# Substitutions in a Minibinder Against an Exosome Subunit

The target was an exosome subunit from unclassified Methanosarcinaceae, possibly a single domain of it.

Target sequence: MIHYIHFRVITHATEDLSGVLAALDFFLLPCLSPKDNLSELVETISVEGHFGNPMSVTTAELKRNSSCMKFSKLFQENITEEDRELLRSQMPERLDDDLNFYMRFSKQDAALGRLRLTDSSDAIFVKIKIETYPKCWEKAGLIVEELFG

Starting binder sequence: SSFIEEFIRDIDDDEMLIQAFSVLFELRERLAEEAERGDGSRSSIRDVWRLEELMDVVVELLARRRA

In silico complex, binder last:
């Protein structure tokens, strides 16, 4: 079972925070119920370096089973066949011993309503936490493969 | 968890946490570039994800201290 889904995105000093948050909204808005308050799900902190090179880090979590199911629908409806095949081939490297499954998606494509994997450093980081009883990497892998459809 | 994660969780200074985030970010960037360029070994790829996790630990700690 998917336990929760965690998102992190970095806003660099040269970027507009509202534009980066719009890219994150591509992932979050379809997963919310009418009761959800988006601003309560999202947290932004400043990470300012010694020489004043500011970055902001924005995180969000989807913790309800219904929200995680809506994410699965968003993913299956928007993932390209190329990216789906890539994720299947890379599943063993992306699923760790703590049953976290890792993906990174293009900020620019998300802002345009597209779901595209990226190797770019400038990405939306997604971690899917999986729970199995007992803890089993192989069973978690099957759950991740169901996400791929 | 790793020894590195335990070390980070013992940091109680905001400036040190910010420095840790910057170092982790730069290390992740270098390791990801090496993985793309070179051999794409499974160990290197997992290390990239491990660095992402450590960055999240630092973010969590900074958020708690500023709450």
């Amino acid at each position: 079972m998917i336990h929760y889904i965690h998102f992190r995105v970095i806003t660099h000093a040269t970027e507009d925070l509202s534009g980066v948050l719009a890219a994150l909204d591509f992932f979050l808005l379809p997963c919310l119920s009418p009761k959800d308050n988006l601003s309560e799900l999202v947290e932004t902190i400043s990470v300012e370096g010694h020489f004043g090179n500011p970055m902001s880090v924005t995180t969000a979590e989807l913790k309800r089973n219904s929200s995680c199911m809506k994410f699965s629908k968003l993913f299956q409806e928007n993932i390209t066949e190329e990216d789906r095949e890539l994720l299947r081939s890379q599943m063993p490297e992306r699923l760790d011993d703590d049953l976290n499954f890792y993906m990174r998606f293009s900020k620019q494509d998300a802002a345009l309503g597209r779901l595209r994997l990226t190797d770019s450093s400038d990405a939306i980081f997604v971690k899917i936490k999986i729970e199995t009883y007992p803890k089993c990497w192989e069973k978690a892998g099957l759950i991740v493969e169901e996400l791929f459809g | 968890s790793s020894f590195i994660e335990e070390f980070i969780r013992d940091i109680d200074d905001d400036e040190m946490l910010i420095q840790a985030f910057s170092v982790l970010f730069e290390l992740r960037e270098r390791l990801a570039e090496e993985a793309e360029r070179g051999d794409g070994s499974r160990s290197s790829i997992r290390d990239v994800w491990r660095l992402e996790e450590l960055m999240d630990v630092v973010v969590e700690l900074l958020a708690r201290r500023r709450a």

Every structure and binding outcome described here comes from computation rather than experiment.

## 1. Glu52 to Gln and Arg66 to Lys

Against the starting design, the first baseline, the variant combining Glu52 to Gln and Arg66 to Lys lost heavily on predicted affinity. In the binder's third helix, Glu52 had formed salt bridges with target Arg8 and Arg104, while Arg66 had hydrogen-bonded to the backbone of target Ser46. The variant could not be placed reliably on the target. Removing the negative charge was a plausible cause, but neither substitution could be blamed individually.

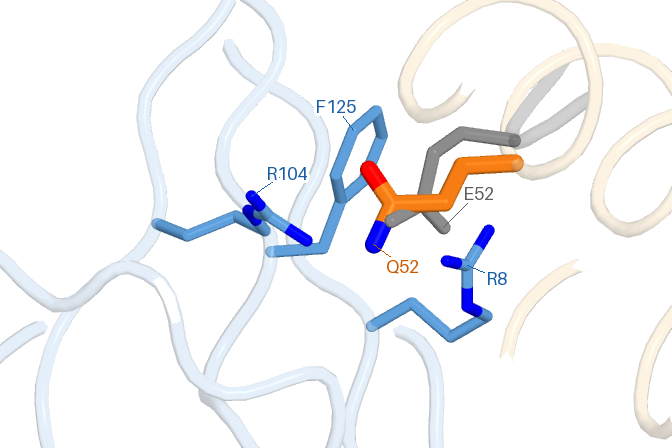
Glu52 to Gln is shown beside target Arg8, Arg104 and Phe125, with the old side chain gray, the new one orange and target residues blue. In every panel, a dashed line is a polar contact in that particular model; some don't hold up in repeat predictions, and the text doesn't count them.

## 2. Ile18 to Val

Ile18 to Val appeared to help binding in the model. Both side chains, on the binder's second helix, rested against target Val47 and Glu48, so the contacts did not explain the gain. Valine, one carbon smaller, may simply have fitted more comfortably. This variant became the baseline.

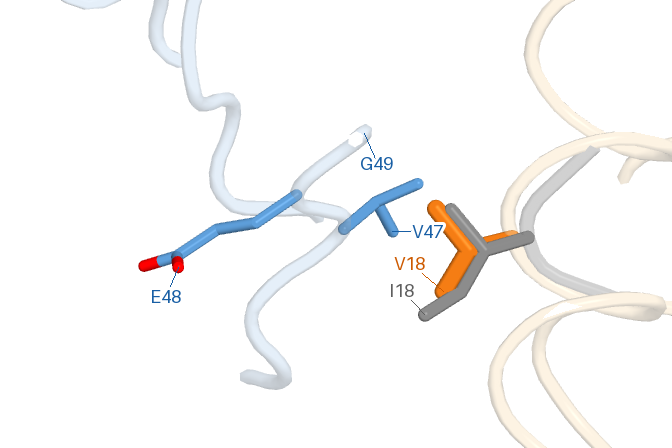
Ile18 to Val is shown with target Val47, Glu48 and Gly49.

## 3. Val18 to Leu and Leu62 to Met

Versus the baseline, the variant with Val18 to Leu and Leu62 to Met was predicted to bind worse. Leu18 still met target Val47 and Glu48, and Met62, in the third helix, still met target Ile45. However, binder Phe21 lost contact with target Ile10, and binder Arg28 came near the like-charged target Arg8. Either substitution might have shifted the packing, and neither was kept.

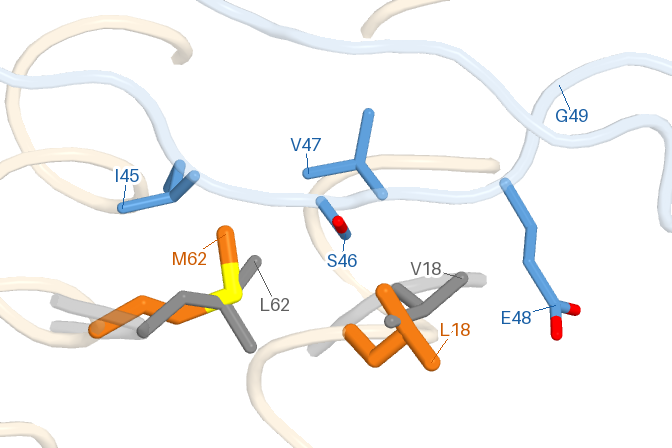
Val18 to Leu and Leu62 to Met are shown with target Ile45 through Gly49.

## 4. Arg28 to Leu

Arg28 to Leu made the design a better predicted binder of the target. The arginine, in the second helix, had lain against target Arg104, bringing two positive charges together. Leucine instead contacted target Ser121, as did binder Ala32, and binder Trp49 gained a hydrogen bond to the backbone of target Glu93. Relief of repulsion probably let the helices settle more closely. Leu28 joined the baseline.

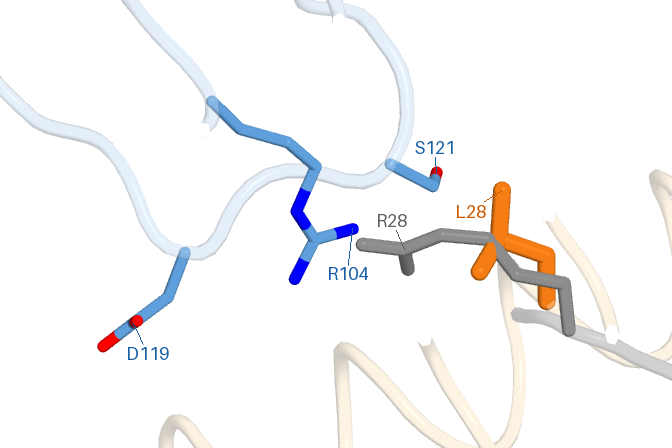
Arg28 to Leu is shown with target Arg104, Asp119 and Ser121.

## 5. Asp13 to Ser

Asp13 to Ser left the binder's predicted potency about the same. Neither residue at this loop position made lasting contact with the target, which presumably made the charge unimportant. Asp13 was retained.

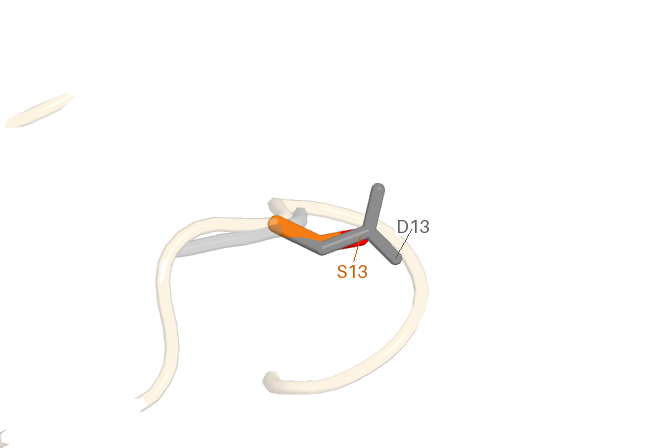
Asp13 to Ser is shown, with no target residue near enough to draw.

## 6. Arg42 to Asn

Predicted affinity for the Arg42 to Asn variant stayed roughly level. Arg42, in the third helix, had formed a salt bridge with target Glu93, whereas the shorter, neutral asparagine had no stable partner. Binder Glu53 also stopped packing against target Lys127. The Arg42 bridge apparently contributed little, and the baseline stood.

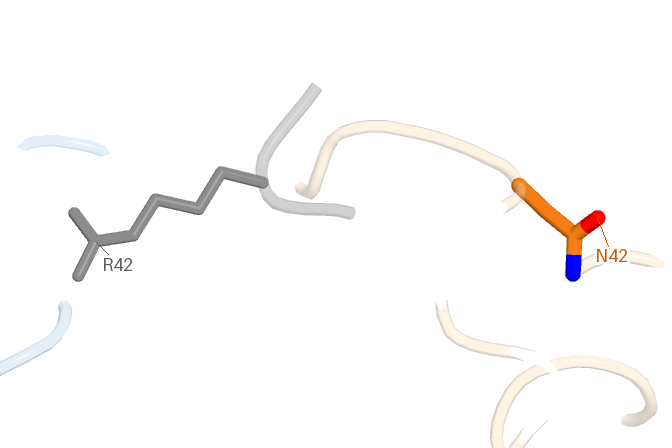
Arg42 to Asn is shown with the old binder superimposed on the new pose and no target residue near enough to draw.

## 7. Glu52 to Met

Against the baseline, the Glu52 to Met variant lost badly on predicted affinity. Methionine preserved a backbone hydrogen bond with target Arg8 and lay against target Arg104 and Phe125, but could form neither salt bridge. Packing also lapsed between binder Glu53 and target Lys127, and between binder Asp56 and target His6.

Together with variant 1, this suggested that the two arginines needed a negative partner, which hydrophobic contact could not replace. Glu52 was retained.

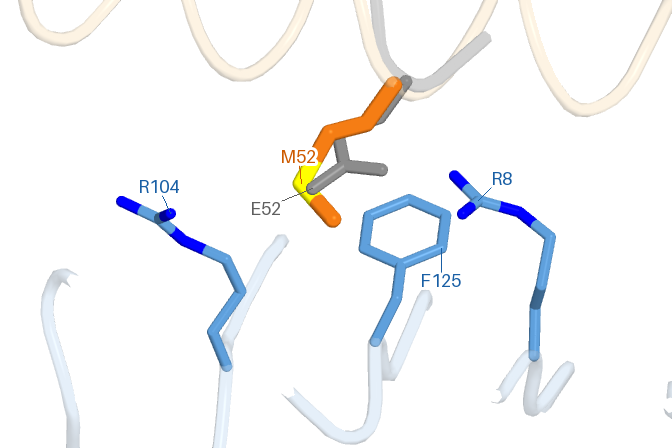
Glu52 to Met is shown with target Arg8, Arg104 and Phe125.

## 8. Glu53 to Leu

Glu53 to Leu seemed neutral for modelled binding. This third-helix glutamate had hydrogen-bonded to target Tyr102 and formed a salt bridge with target Lys127, but also sat near the negative target Asp96. Leucine kept the packing against Tyr102 and Lys127 while shedding both the polar bonds and the repulsion, effects that may have cancelled. The baseline was unchanged.

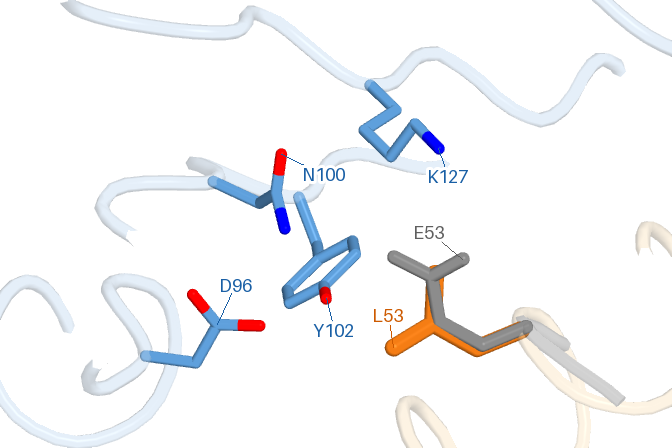
Glu53 to Leu is shown with target Asp96, Asn100, Tyr102 and Lys127.

## 9. Met55 to Trp

Versus the baseline, binder Met55 to Trp was predicted to bind far worse. The methionine, in the third helix, had rested on target Arg8, and tryptophan reached target Ile10 as well. Meanwhile, binder Val18, Phe21 and Phe25 lost contact with target Glu48, Ile10 and Ser121, respectively, and Phe25 now met the target's own Met55. The bulky ring probably displaced the second helix, and it was not kept.

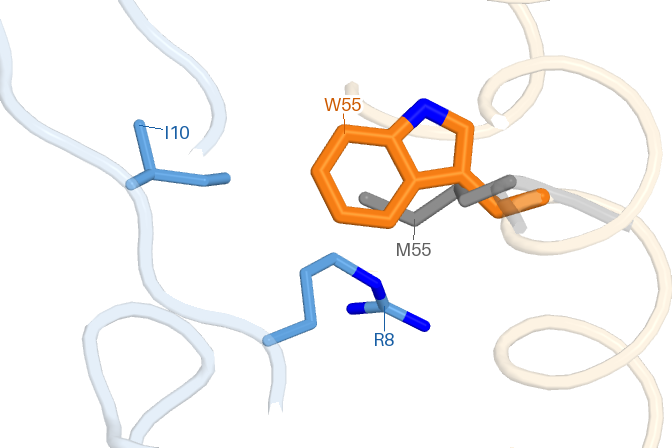
Binder Met55 to Trp is shown with target Arg8 and Ile10.

## 10. Phe21 to Tyr

Phe21 to Tyr made the design a much poorer predicted binder. Both rings projected from the second helix onto target Ile10, Val47, Met55 and Val57, so no lost contact accounted for the drop. Burying a hydroxyl group in this hydrophobic patch likely cost favorable interactions with water or crowded the site. Phe21 stayed.

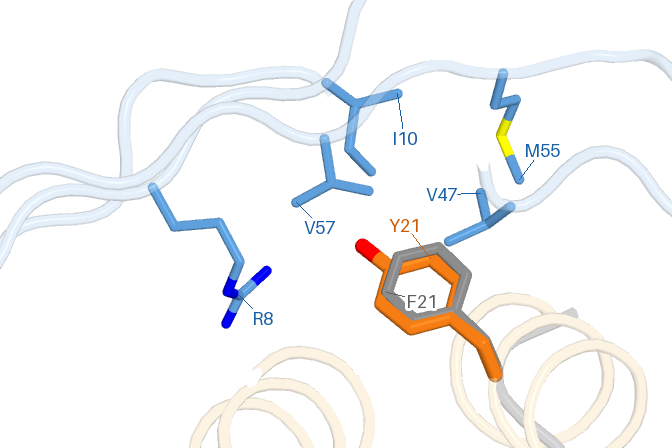
Phe21 to Tyr is shown with target Arg8, Ile10, Val47, Met55 and Val57.

## 11. Gln19 to Tyr

Gln19 to Tyr rendered the binder neither more nor less potent in the prediction. The second-helix glutamine had no consistent target contact, and tyrosine only grazed target His50, probably too lightly to matter. It was not carried forward.

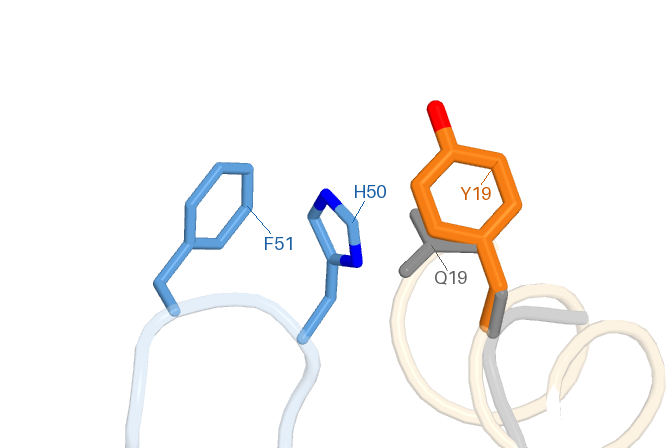
Gln19 to Tyr is shown with target His50 and Phe51.

## 12. Ala35 to Leu and Ile45 to Met

Predicted affinity went up for the variant combining binder Ala35 to Leu and Ile45 to Met. In the third helix, Ile45 had contacted only target Glu93, whereas the longer, flexible methionine spanned Gln90, Glu93 and Arg94 on a target helix. In the second helix, Leu35 brushed target Asp119, where alanine had made no lasting contact.

Binder Glu29 also gained contact with target Ser121, while binder Glu36 met target Asp119 and hydrogen-bonded to the backbone of target Ser120. Broader packing probably explained the gain, although neither substitution was tested alone. Both entered the baseline.

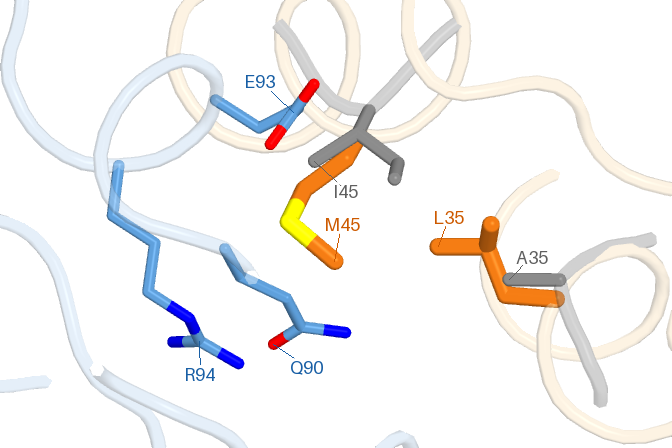
Binder Ile45 to Met and Ala35 to Leu are shown with target Gln90, Glu93 and Arg94.

## 13. Ala63 to Arg

Against the baseline, the Ala63 to Arg variant roughly tied on predicted affinity. The third-helix alanine had only skimmed target Glu43 and Ile45. Arginine packed against both, formed a salt bridge with Glu43, and hydrogen-bonded to the Glu43 backbone and target Thr59. Binder Glu15 also gained a hydrogen bond to target His50. The cost of ordering and dehydrating a long, charged side chain may have offset these additions. Ala63 remained.

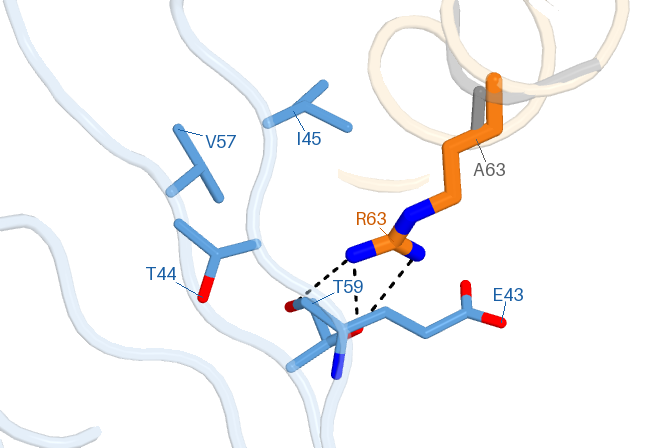
Ala63 to Arg is shown with target Glu43, Ile45 and Thr59 among its neighbors.

## 14. Ser22 to Asn

Ser22 to Asn appeared to make little difference to computed binding. Serine, in the second helix, had no regular partner, whereas asparagine hydrogen-bonded to the backbone of target Glu48 and touched target Gly49 and His50. The new bond may merely have replaced one to water, and the substitution was not adopted.

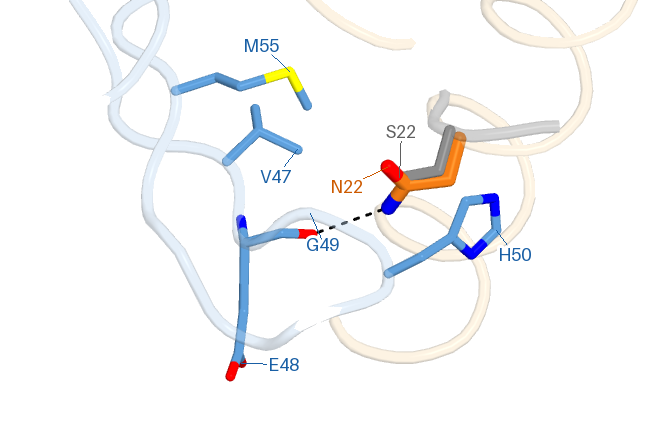
Ser22 to Asn is shown with target Val47 through His50 and Met55.

## 15. Arg42 to His

The Arg42 to His variant was predicted to bind about as well as the baseline. Histidine gave up the salt bridge with target Glu93 and only just reached that residue. Binder Glu36 lost its contacts with target Asp119 and Ser120, and binder Met45 left target Arg94. As with asparagine, the bridge appeared dispensable, though Arg42 stayed in the baseline.

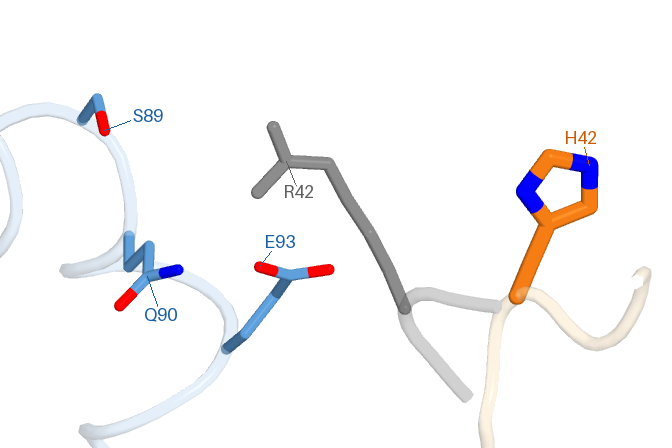
Arg42 to His is shown with target Ser89, Gln90 and Glu93.

## 16. Ser22 to Asn and Ala63 to Arg

Together, Ser22 to Asn and Ala63 to Arg gave a predicted binder essentially equivalent to the baseline. Asn22 again bonded to the backbone of target Glu48, and Arg63 again formed a salt bridge with target Glu43 and a hydrogen bond with target Thr59. Two individually neutral substitutions thus remained neutral in combination, and neither was kept.

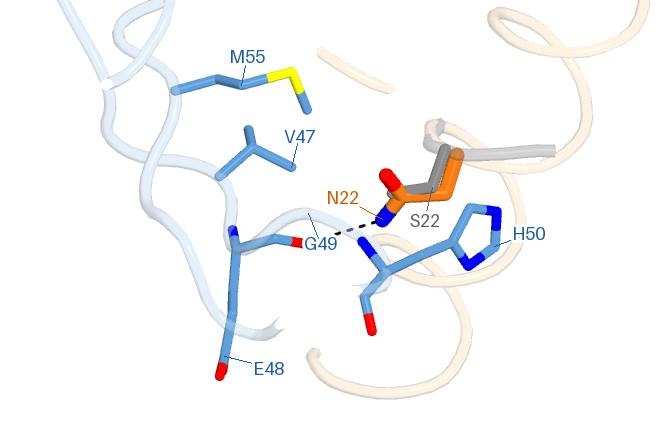
Ser22 to Asn is shown with target Val47 through His50 and Met55.

## The best design and what the target favored

Variant 12 was the best overall and was predicted to bind far better than the starting design, with a confidently modelled interface. It carried Ile18 to Val, Arg28 to Leu, Ala35 to Leu and Ile45 to Met.

Final binder sequence: SSFIEEFIRDIDDDEMLVQAFSVLFELLERLAEELERGDGSRSSMRDVWRLEELMDVVVELLARRRA

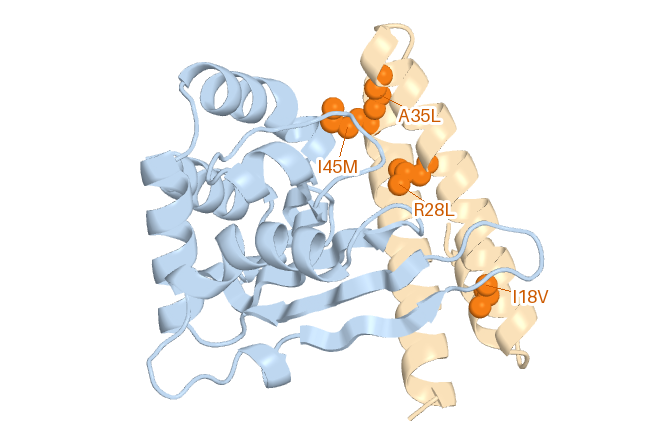
The final complex is shown with the target pale blue, the binder pale orange and the substituted side chains as orange spheres.

The predictions favored a negative charge at binder position 52, facing target Arg8 and Arg104, and leucine over arginine at nearby position 28. On the target's hydrophobic strands, they favored phenylalanine at binder position 21 and a compact valine at 18. Binder Met45 and Leu35 were favored as a pair, with methionine making the broader contact.

Binder Trp49 lay against target Arg94, Tyr102, Met103, Arg104 and Phe125, binder Phe25 covered target Ile10 and His12, and binder Asp56 formed a salt bridge with target Arg8. These suggested a need for two further aromatic rings and another acid, although none was tested by substitution.

The substitutions tried at binder positions 13, 19, 22, 42, 53 and 63 changed predicted binding little, even when they added polar bonds. Above all, the predictions argued against removing the charge at binder position 52, adding a hydroxyl at 21, or placing a bulky ring at 55.